The binder covered an acidic helical face of a bacterial HicB family protein, together with a neighbouring strand and loop residues.

Target sequence: MSAIRLTSAIIRQGEWFVARCLEVEVTSQGKTLEDALNNLQEALELYFEDHDAPTGTTPIIAPVEVNVQ

Starting nanobody: QVQLQESGGGLVQAGGSLRLSCAASGTSSPFNKSGWYRQAPGKEREFVATIFVLDTIDYADSVKGRFTISRDNAKNTVYLQMNSLKPEDTAVYYCAVRKFGSKGPRYWGQGTQVTVSS

Folding the sequences together gives this model.
């Protein structure tokens, strides 16, 4: 048994928190931040039953400034 | 007791199509994860396709673009549409579901034979 650390991005949509993993295409949601992350963890564990752990580079999170009309 | 019944297997010529069904009884949808796996003679069972409770879908690279997983929650059934079949798709196909999370039981069907002739 081994643990890996993955990166999630979380957006509030109305009363929901939507959590999306950056390393693999898995998304979940919850009414609280904690629920969204717990649900994402469960979904990822089920996903990795059928897939090897990712071996790519760790995502970088960075802000970018853009001008809009 | 959760039971899964696969159907729709058979003999088909290369390039042909089959549609597999997996009907569940003893519990109701939605399942956290439903999927199809296959085992060819002399090989280990391999992942084919899964559909998750929020409708995220995942395919093995070898079947992308040819196979489509779907489900009908009202009929408590998961489907696998297999198009453009190749002889290397020959295997026993199993459906499996998780009603609960990764620490709960996974339930398996008995399998259905798919044979693709050249």
């Amino acid at each position: 048994m081994s643990a890996i650390r993955l990166t999630s991005a979380i957006i509030r949509q109305g009363e929901w928190f939507v959590a999306r993993c950056l390393e693999v295409e898995v998304t979940s949601q919850g009414k609280t931040l904690e629920d969204a992350l717990n649900n994402l963890q469960e979904a990822l564990e089920l996903y990795f039953e059928d897939h090897d752990a990712p071996t790519g580079t760790t995502p970088i999170i960075a802000p970018v400034e853009v001008n809009v009309q | 007791q959760v039971q899964l019944q696969e159907s729709g297997g058979g003999l088909v010529q290369a390039g042909g199509s089959l549609r597999l069904s997996c009907a569940a009884s003893g519990t109701s949808s939605p399942f956290n994860k439903s999927g199809w796996y296959r085992q060819a003679p002399g090989k280990e069972r391999e992942f084919v396709a899964t559909i998750f409770v929020l409708d995220t879908i995942d395919y093995a690279d070898s079947v992308k673009g040819r196979f489509t997983i779907s489900r009908d929650n009202a009929k408590n059934t998961v489907y696998l549409q297999m198009n453009s079949l190749k002889p290397e798709d020959t295997a026993v196909y199993y459906c499996a579901v998780r009603k609960f999370g990764s620490k709960g039981p996974r339930y398996w069907g008995q399998g259905t034979q798919v044979t693709v002739s050249s």

On the target, the site comprised helical residues between N38 and D50, the strand T27 to Q29, and loop residues E25, V26 and H51. Numbering is sequential along each chain and follows no antibody scheme. All structures and binding effects came from computation, not measurement.

## Design 1

N to A at position 32 shortened a CDR1 side chain in the starting nanobody, which had no reliable pose on the target. The substitution lowered predicted affinity, so the start remained the incumbent. The variant could not be placed either, leaving the loss unexplained.

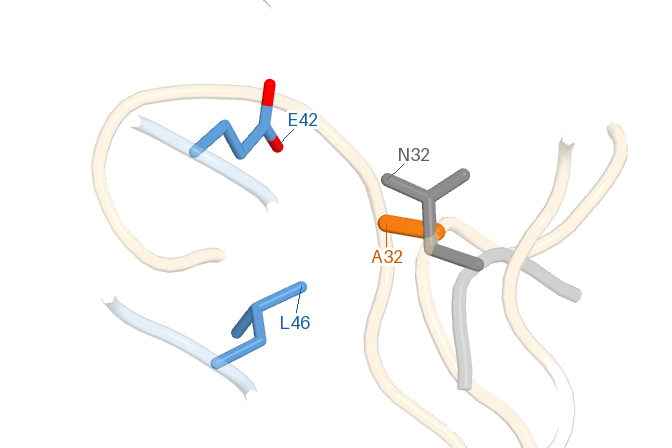
N to A at position 32 near target E42 and L46, with the old side chain gray, the new orange and target residues blue. In every panel, a dashed line is a polar contact in that particular model; the text counts only contacts that most of the models share.

## Design 2

L to Y at position 54 in CDR2 accompanied two CDR3 substitutions, G to R at 101 and K to R at 103. Predicted engagement intensified, and this design became the incumbent. Binder Y54 rested against target S28, Q29 and N39, hydrogen-bonding to N39. The new R101 grazed target E42, while R103 found no lasting partner. These contacts pointed to the tyrosine, although no substitution was isolated.

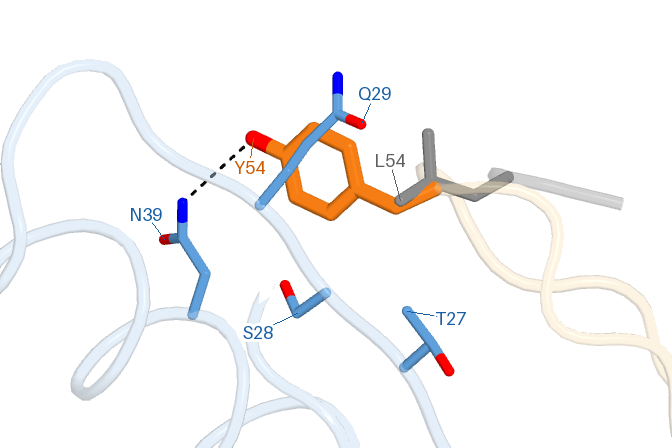
L to Y at position 54, with target T27, S28, Q29 and N39.

## Design 3

Y to E at position 54 replaced that tyrosine, and R to A at 98 removed a CDR3 arginine that lay against target L46 and salt-bridged E49. With both introduced, binding was predicted to weaken greatly. No reliable pose remained, plausibly because two separate anchors were lost.

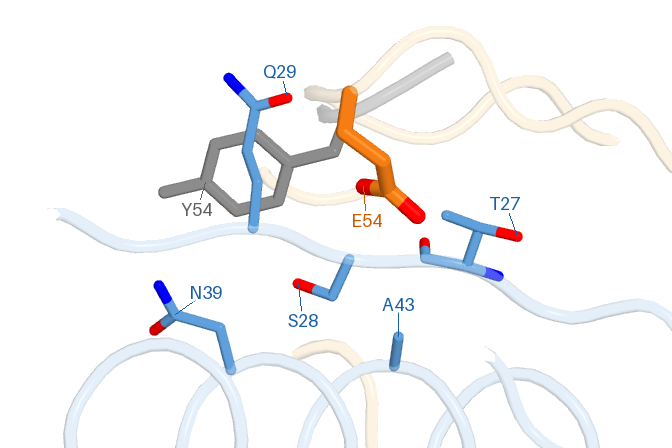
Y to E at position 54, overlaid on the earlier pose, with target T27 to Q29, N39 and A43.

## Design 4

Y to H at position 54 was paired with F to L at 52, where the CDR2 phenylalanine covered target A43, L46 and Y47. The pair lowered predicted affinity. The pose became uncertain, perhaps because both side chains offered less packing surface.

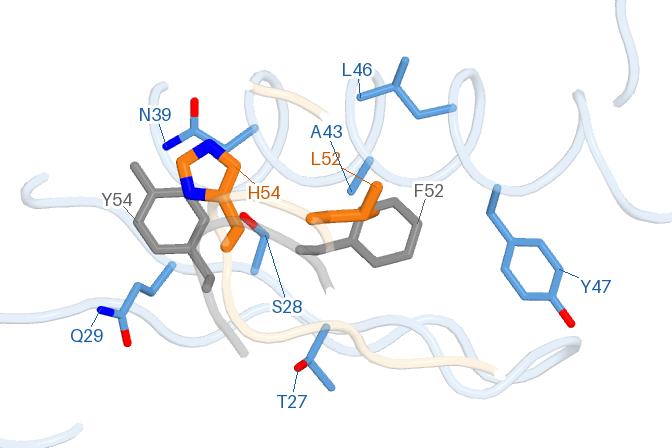
Y to H at position 54 and F to L at 52, with target residues including N39, L46 and Y47.

## Design 5

Y to H at position 54 recurred with S to K at 102, a CDR3 serine that brushed target E42. Modelled engagement waned. Of the tyrosine's target partners, histidine kept only S28, suggesting insufficient reach, and the lysine made no stable contact. Binder F52 and R98 lost target A43 and L46 respectively, despite added arginine packing against target E42 and E49.

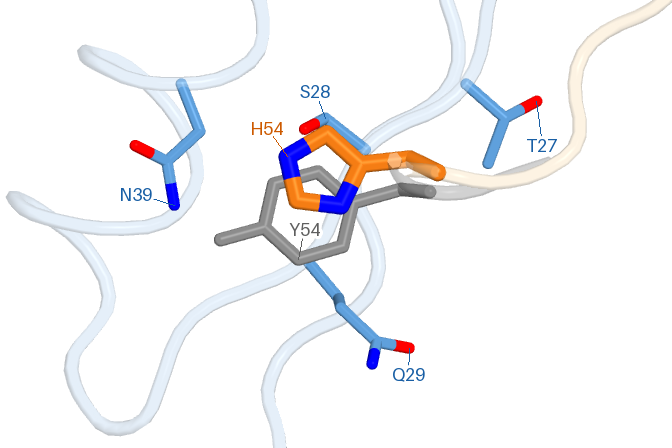
Y to H at position 54, with target T27 to Q29 and N39.

## Design 6

This design combined N to A at position 32, F to L at 52 and D to N at 58. The original asparagine hydrogen-bonded to target E42; the CDR2 aspartate touched target Y47 and hydrogen-bonded to H51. Binding was predicted to stay about the same, and the incumbent stood. Both hydrogen bonds vanished and leucine retained only target A43, but a new salt bridge from binder R101 to target E42 may have compensated.

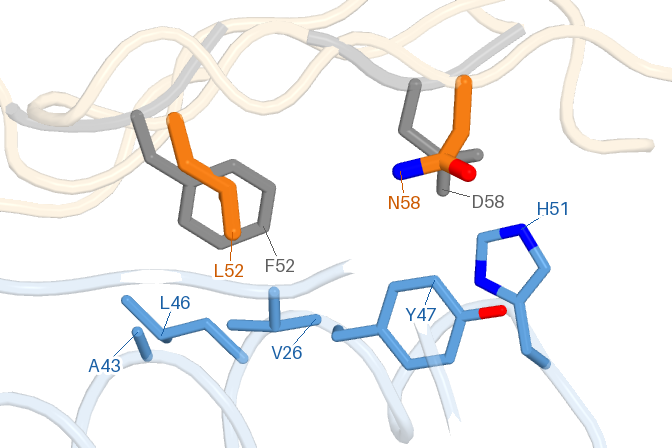
F to L at position 52 and D to N at 58, with target V26, A43, L46, Y47 and H51.

## Design 7

Y to E at position 54 and S to I at 102 altered the residues beside target N39 and E42. Together they lowered predicted affinity. No dependable pose emerged; glutamate probably substituted poorly for a ring on this acidic surface.

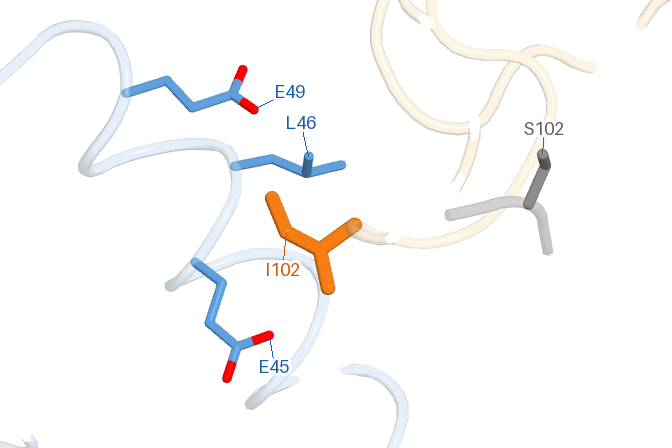
S to I at position 102, overlaid on the earlier pose, with target E45, L46 and E49.

## Design 8

D to H at position 58 changed only the residue facing target Y47 and H51. Predicted engagement intensified, and the substitution was carried forward. Histidine kept both neighbours but exchanged the hydrogen bond to target H51 for one to the E25 backbone, while binder T56 gained one to target T27. Removing a negative charge may also have helped.

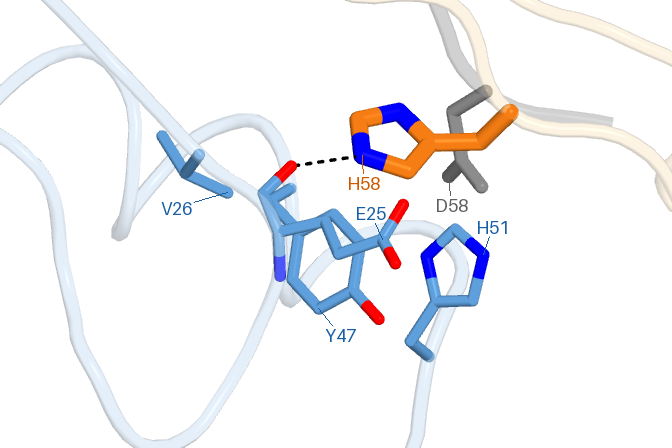
D to H at position 58, with target E25, V26, Y47 and H51.

## Design 9

K to E at position 33 accompanied Y to L at 54. The CDR1 lysine lay against target L46, hydrogen-bonded to its backbone and salt-bridged E49 and D50; the tyrosine now also touched target T27. With these substitutions, binding was expected to weaken sharply. The variant lacked a reliable pose, consistent with charge repulsion, loss of the ring, or both.

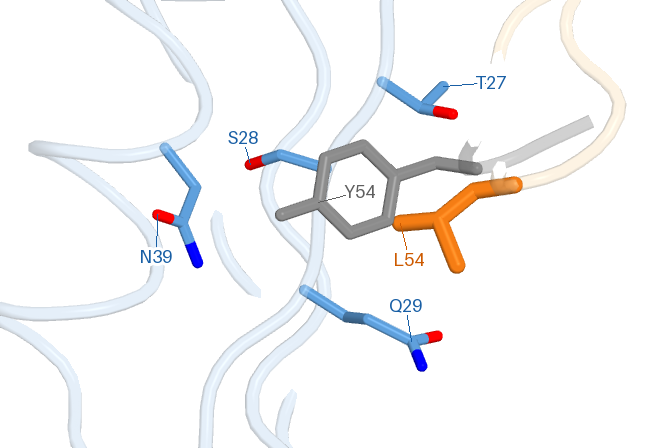
Y to L at position 54, overlaid on the earlier pose, with target T27 to Q29 and N39.

## Design 10

Y to R at position 54 came with F to N at 100, a CDR3 residue skimming target E42. The combination lowered computed affinity. Arginine reached only target Q29, and asparagine had no steady partner. Binder T56 lost its hydrogen bond, although binder R101 salt-bridged target E42.

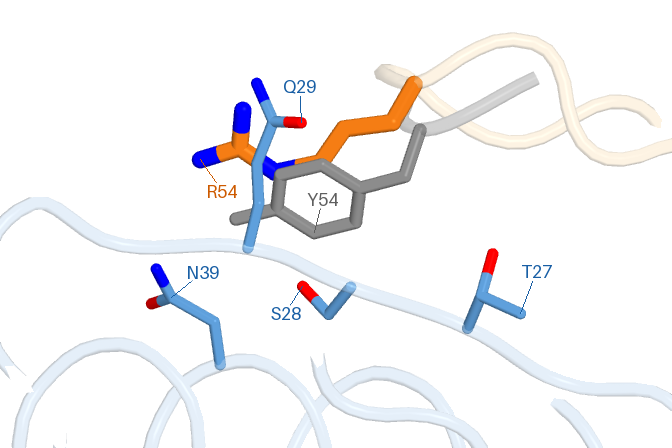
Y to R at position 54, with target T27 to Q29 and N39.

## Design 11

Y to W at position 54 was joined by S to L at 102, whose serine now rested on target L46. Predicted engagement waned. Tryptophan kept target S28 and Q29 but lost T27 and N39, and leucine merely grazed target E45 and L46. A larger ring apparently could not reproduce the tyrosine's fit, though the leucine may have contributed.

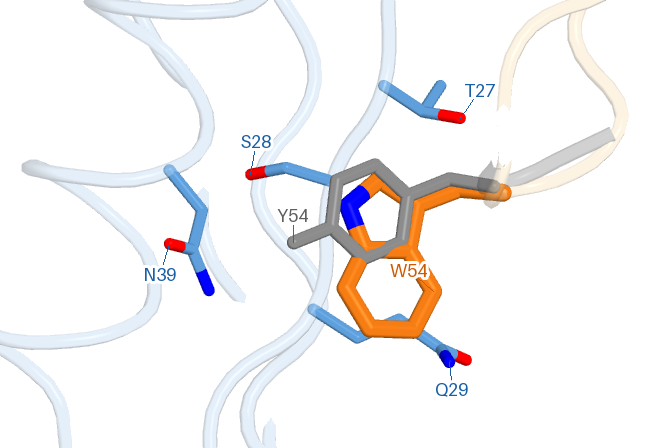
Y to W at position 54, with target T27 to Q29 and N39.

## Design 12

Y to R at position 54 alone replaced the ring spanning the target's strand and N39. Binding was predicted to weaken greatly. Contacts changed as in design 10, leaving arginine only target Q29, so the lost packing and hydrogen bonds likely mattered. The contacts did not explain why design 10 suffered less.

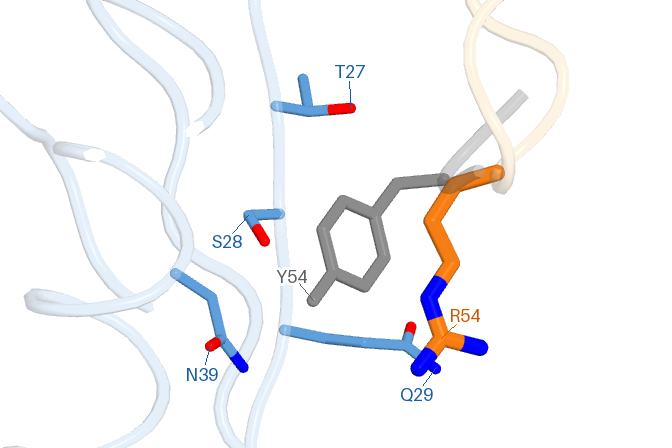
Y to R at position 54, beside target T27 to Q29 and N39.

## Design 13

Y to I at position 54, R to V at 98 and R to A at 106 removed the tyrosine and two CDR3 salt bridges to target E49. This lowered predicted affinity severely. No trustworthy pose survived; lost charge pairing plausibly compounded the missing ring.

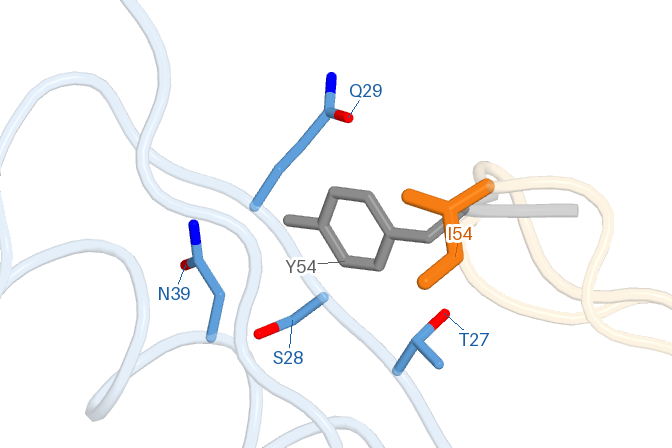
Y to I at position 54, overlaid on the earlier pose, with target T27 to Q29 and N39.

## Design 14

V to F at position 53 enlarged a CDR2 residue with no persistent target contact. Modelled engagement intensified, giving a new incumbent. Phenylalanine also lacked a steady partner, and binder T56 lost its hydrogen bond to target T27, so contacts did not explain the gain.

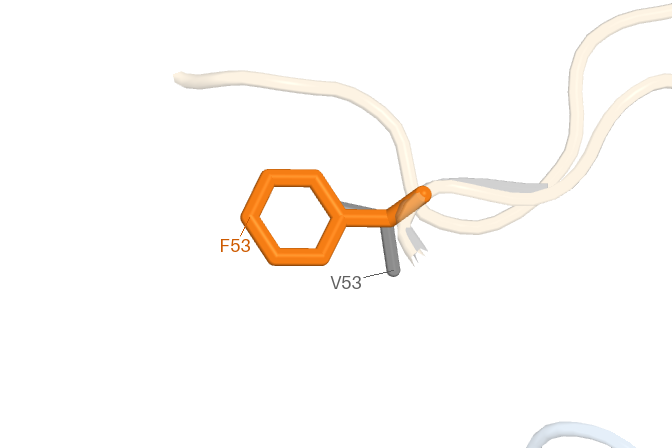
V to F at position 53, with no target residue near enough to draw.

## Design 15

K to R at position 33 and R to K at 98 exchanged two basic residues that each touched target L46 and E49. With this exchange, binding was predicted to weaken greatly. The pose became unreliable despite unchanged charge, suggesting that side-chain geometry mattered at one or both positions.

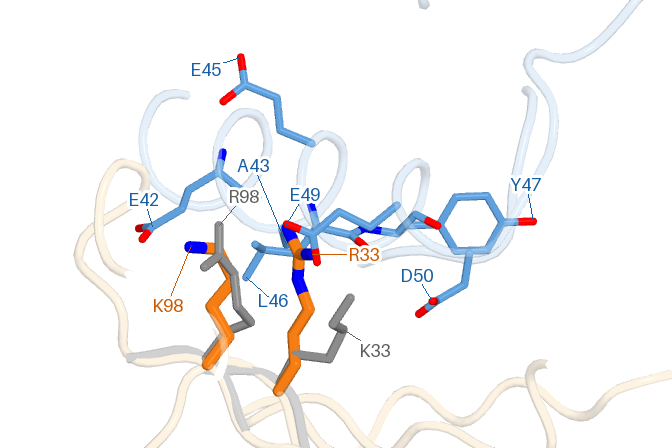
K to R at position 33 and R to K at 98, overlaid on the earlier pose, with target residues including L46, E49 and D50.

## Design 16

T to S at position 56 trimmed a CDR2 residue lying against target V26 and T27, while H to K at 58 replaced the ring beside target Y47 and H51. Predicted affinity fell steeply. The variant could not be placed reliably, possibly because packing was lost at both positions.

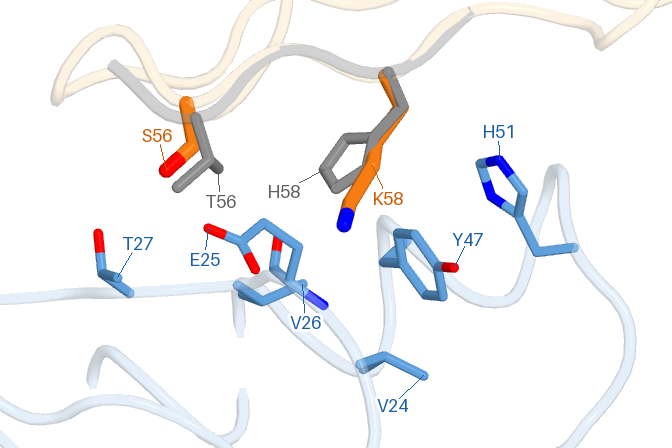
H to K at position 58 and T to S at 56, overlaid on the earlier pose, with target V24 to T27, Y47 and H51.

## Design 17

N to A at position 32 and S to P at 102 replaced residues that respectively leaned on target L46 and brushed E42. Predicted engagement intensified, and both were kept. Alanine only grazed target L46 and proline made no lasting contact, but binder R101 now packed against target E42. Proline may have stiffened CDR3 favorably, although its effect was not isolated.

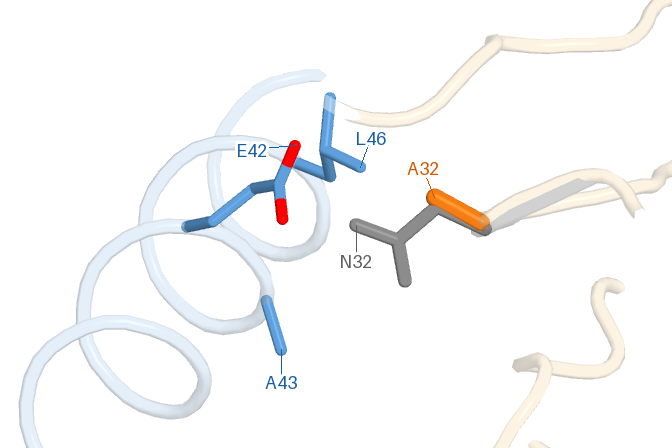
N to A at position 32, with target E42, A43 and L46.

## The resulting interface

Design 17 was the best overall, with far stronger predicted binding than the start and a confidently modelled interface. It carried the new residues A32, F53, Y54, H58, R101, P102 and R103.

Final sequence: QVQLQESGGGLVQAGGSLRLSCAASGTSSPFAKSGWYRQAPGKEREFVATIFFYDTIHYADSVKGRFTISRDNAKNTVYLQMNSLKPEDTAVYYCAVRKFRPRGPRYWGQGTQVTVSS

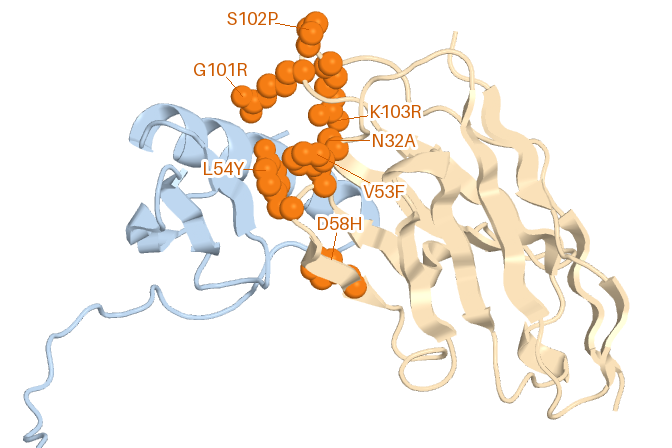
The final complex, with the target pale blue, the binder pale orange and side chains differing from the start as orange spheres.

The predictions favored a binder that met the acidic helix with positive charge. Binder K33, R98, R103 and R106 surrounded target E49, with K33 also reaching target D50, while binder R101 engaged target N38 and E42. From the framework, Y37 hydrogen-bonded to target D50, and F47 lay against target D50 and H51.

In CDR2, they favored tyrosine at 54 to span the target's strand and hydrogen-bond to N39, and histidine at 58 to reach the target's E25 backbone. Binder F52 covered the helix's hydrophobic patch, T56 lay against target V26 and T27, and phenylalanine at 53 helped without steady contact. The predictions argued against replacing binder Y54, since every design that did so fared worse. On the less direct evidence of combined substitutions, they also disfavored reversing, removing or exchanging the basic residues facing target E49, and giving up the binder's T56 and H58 together.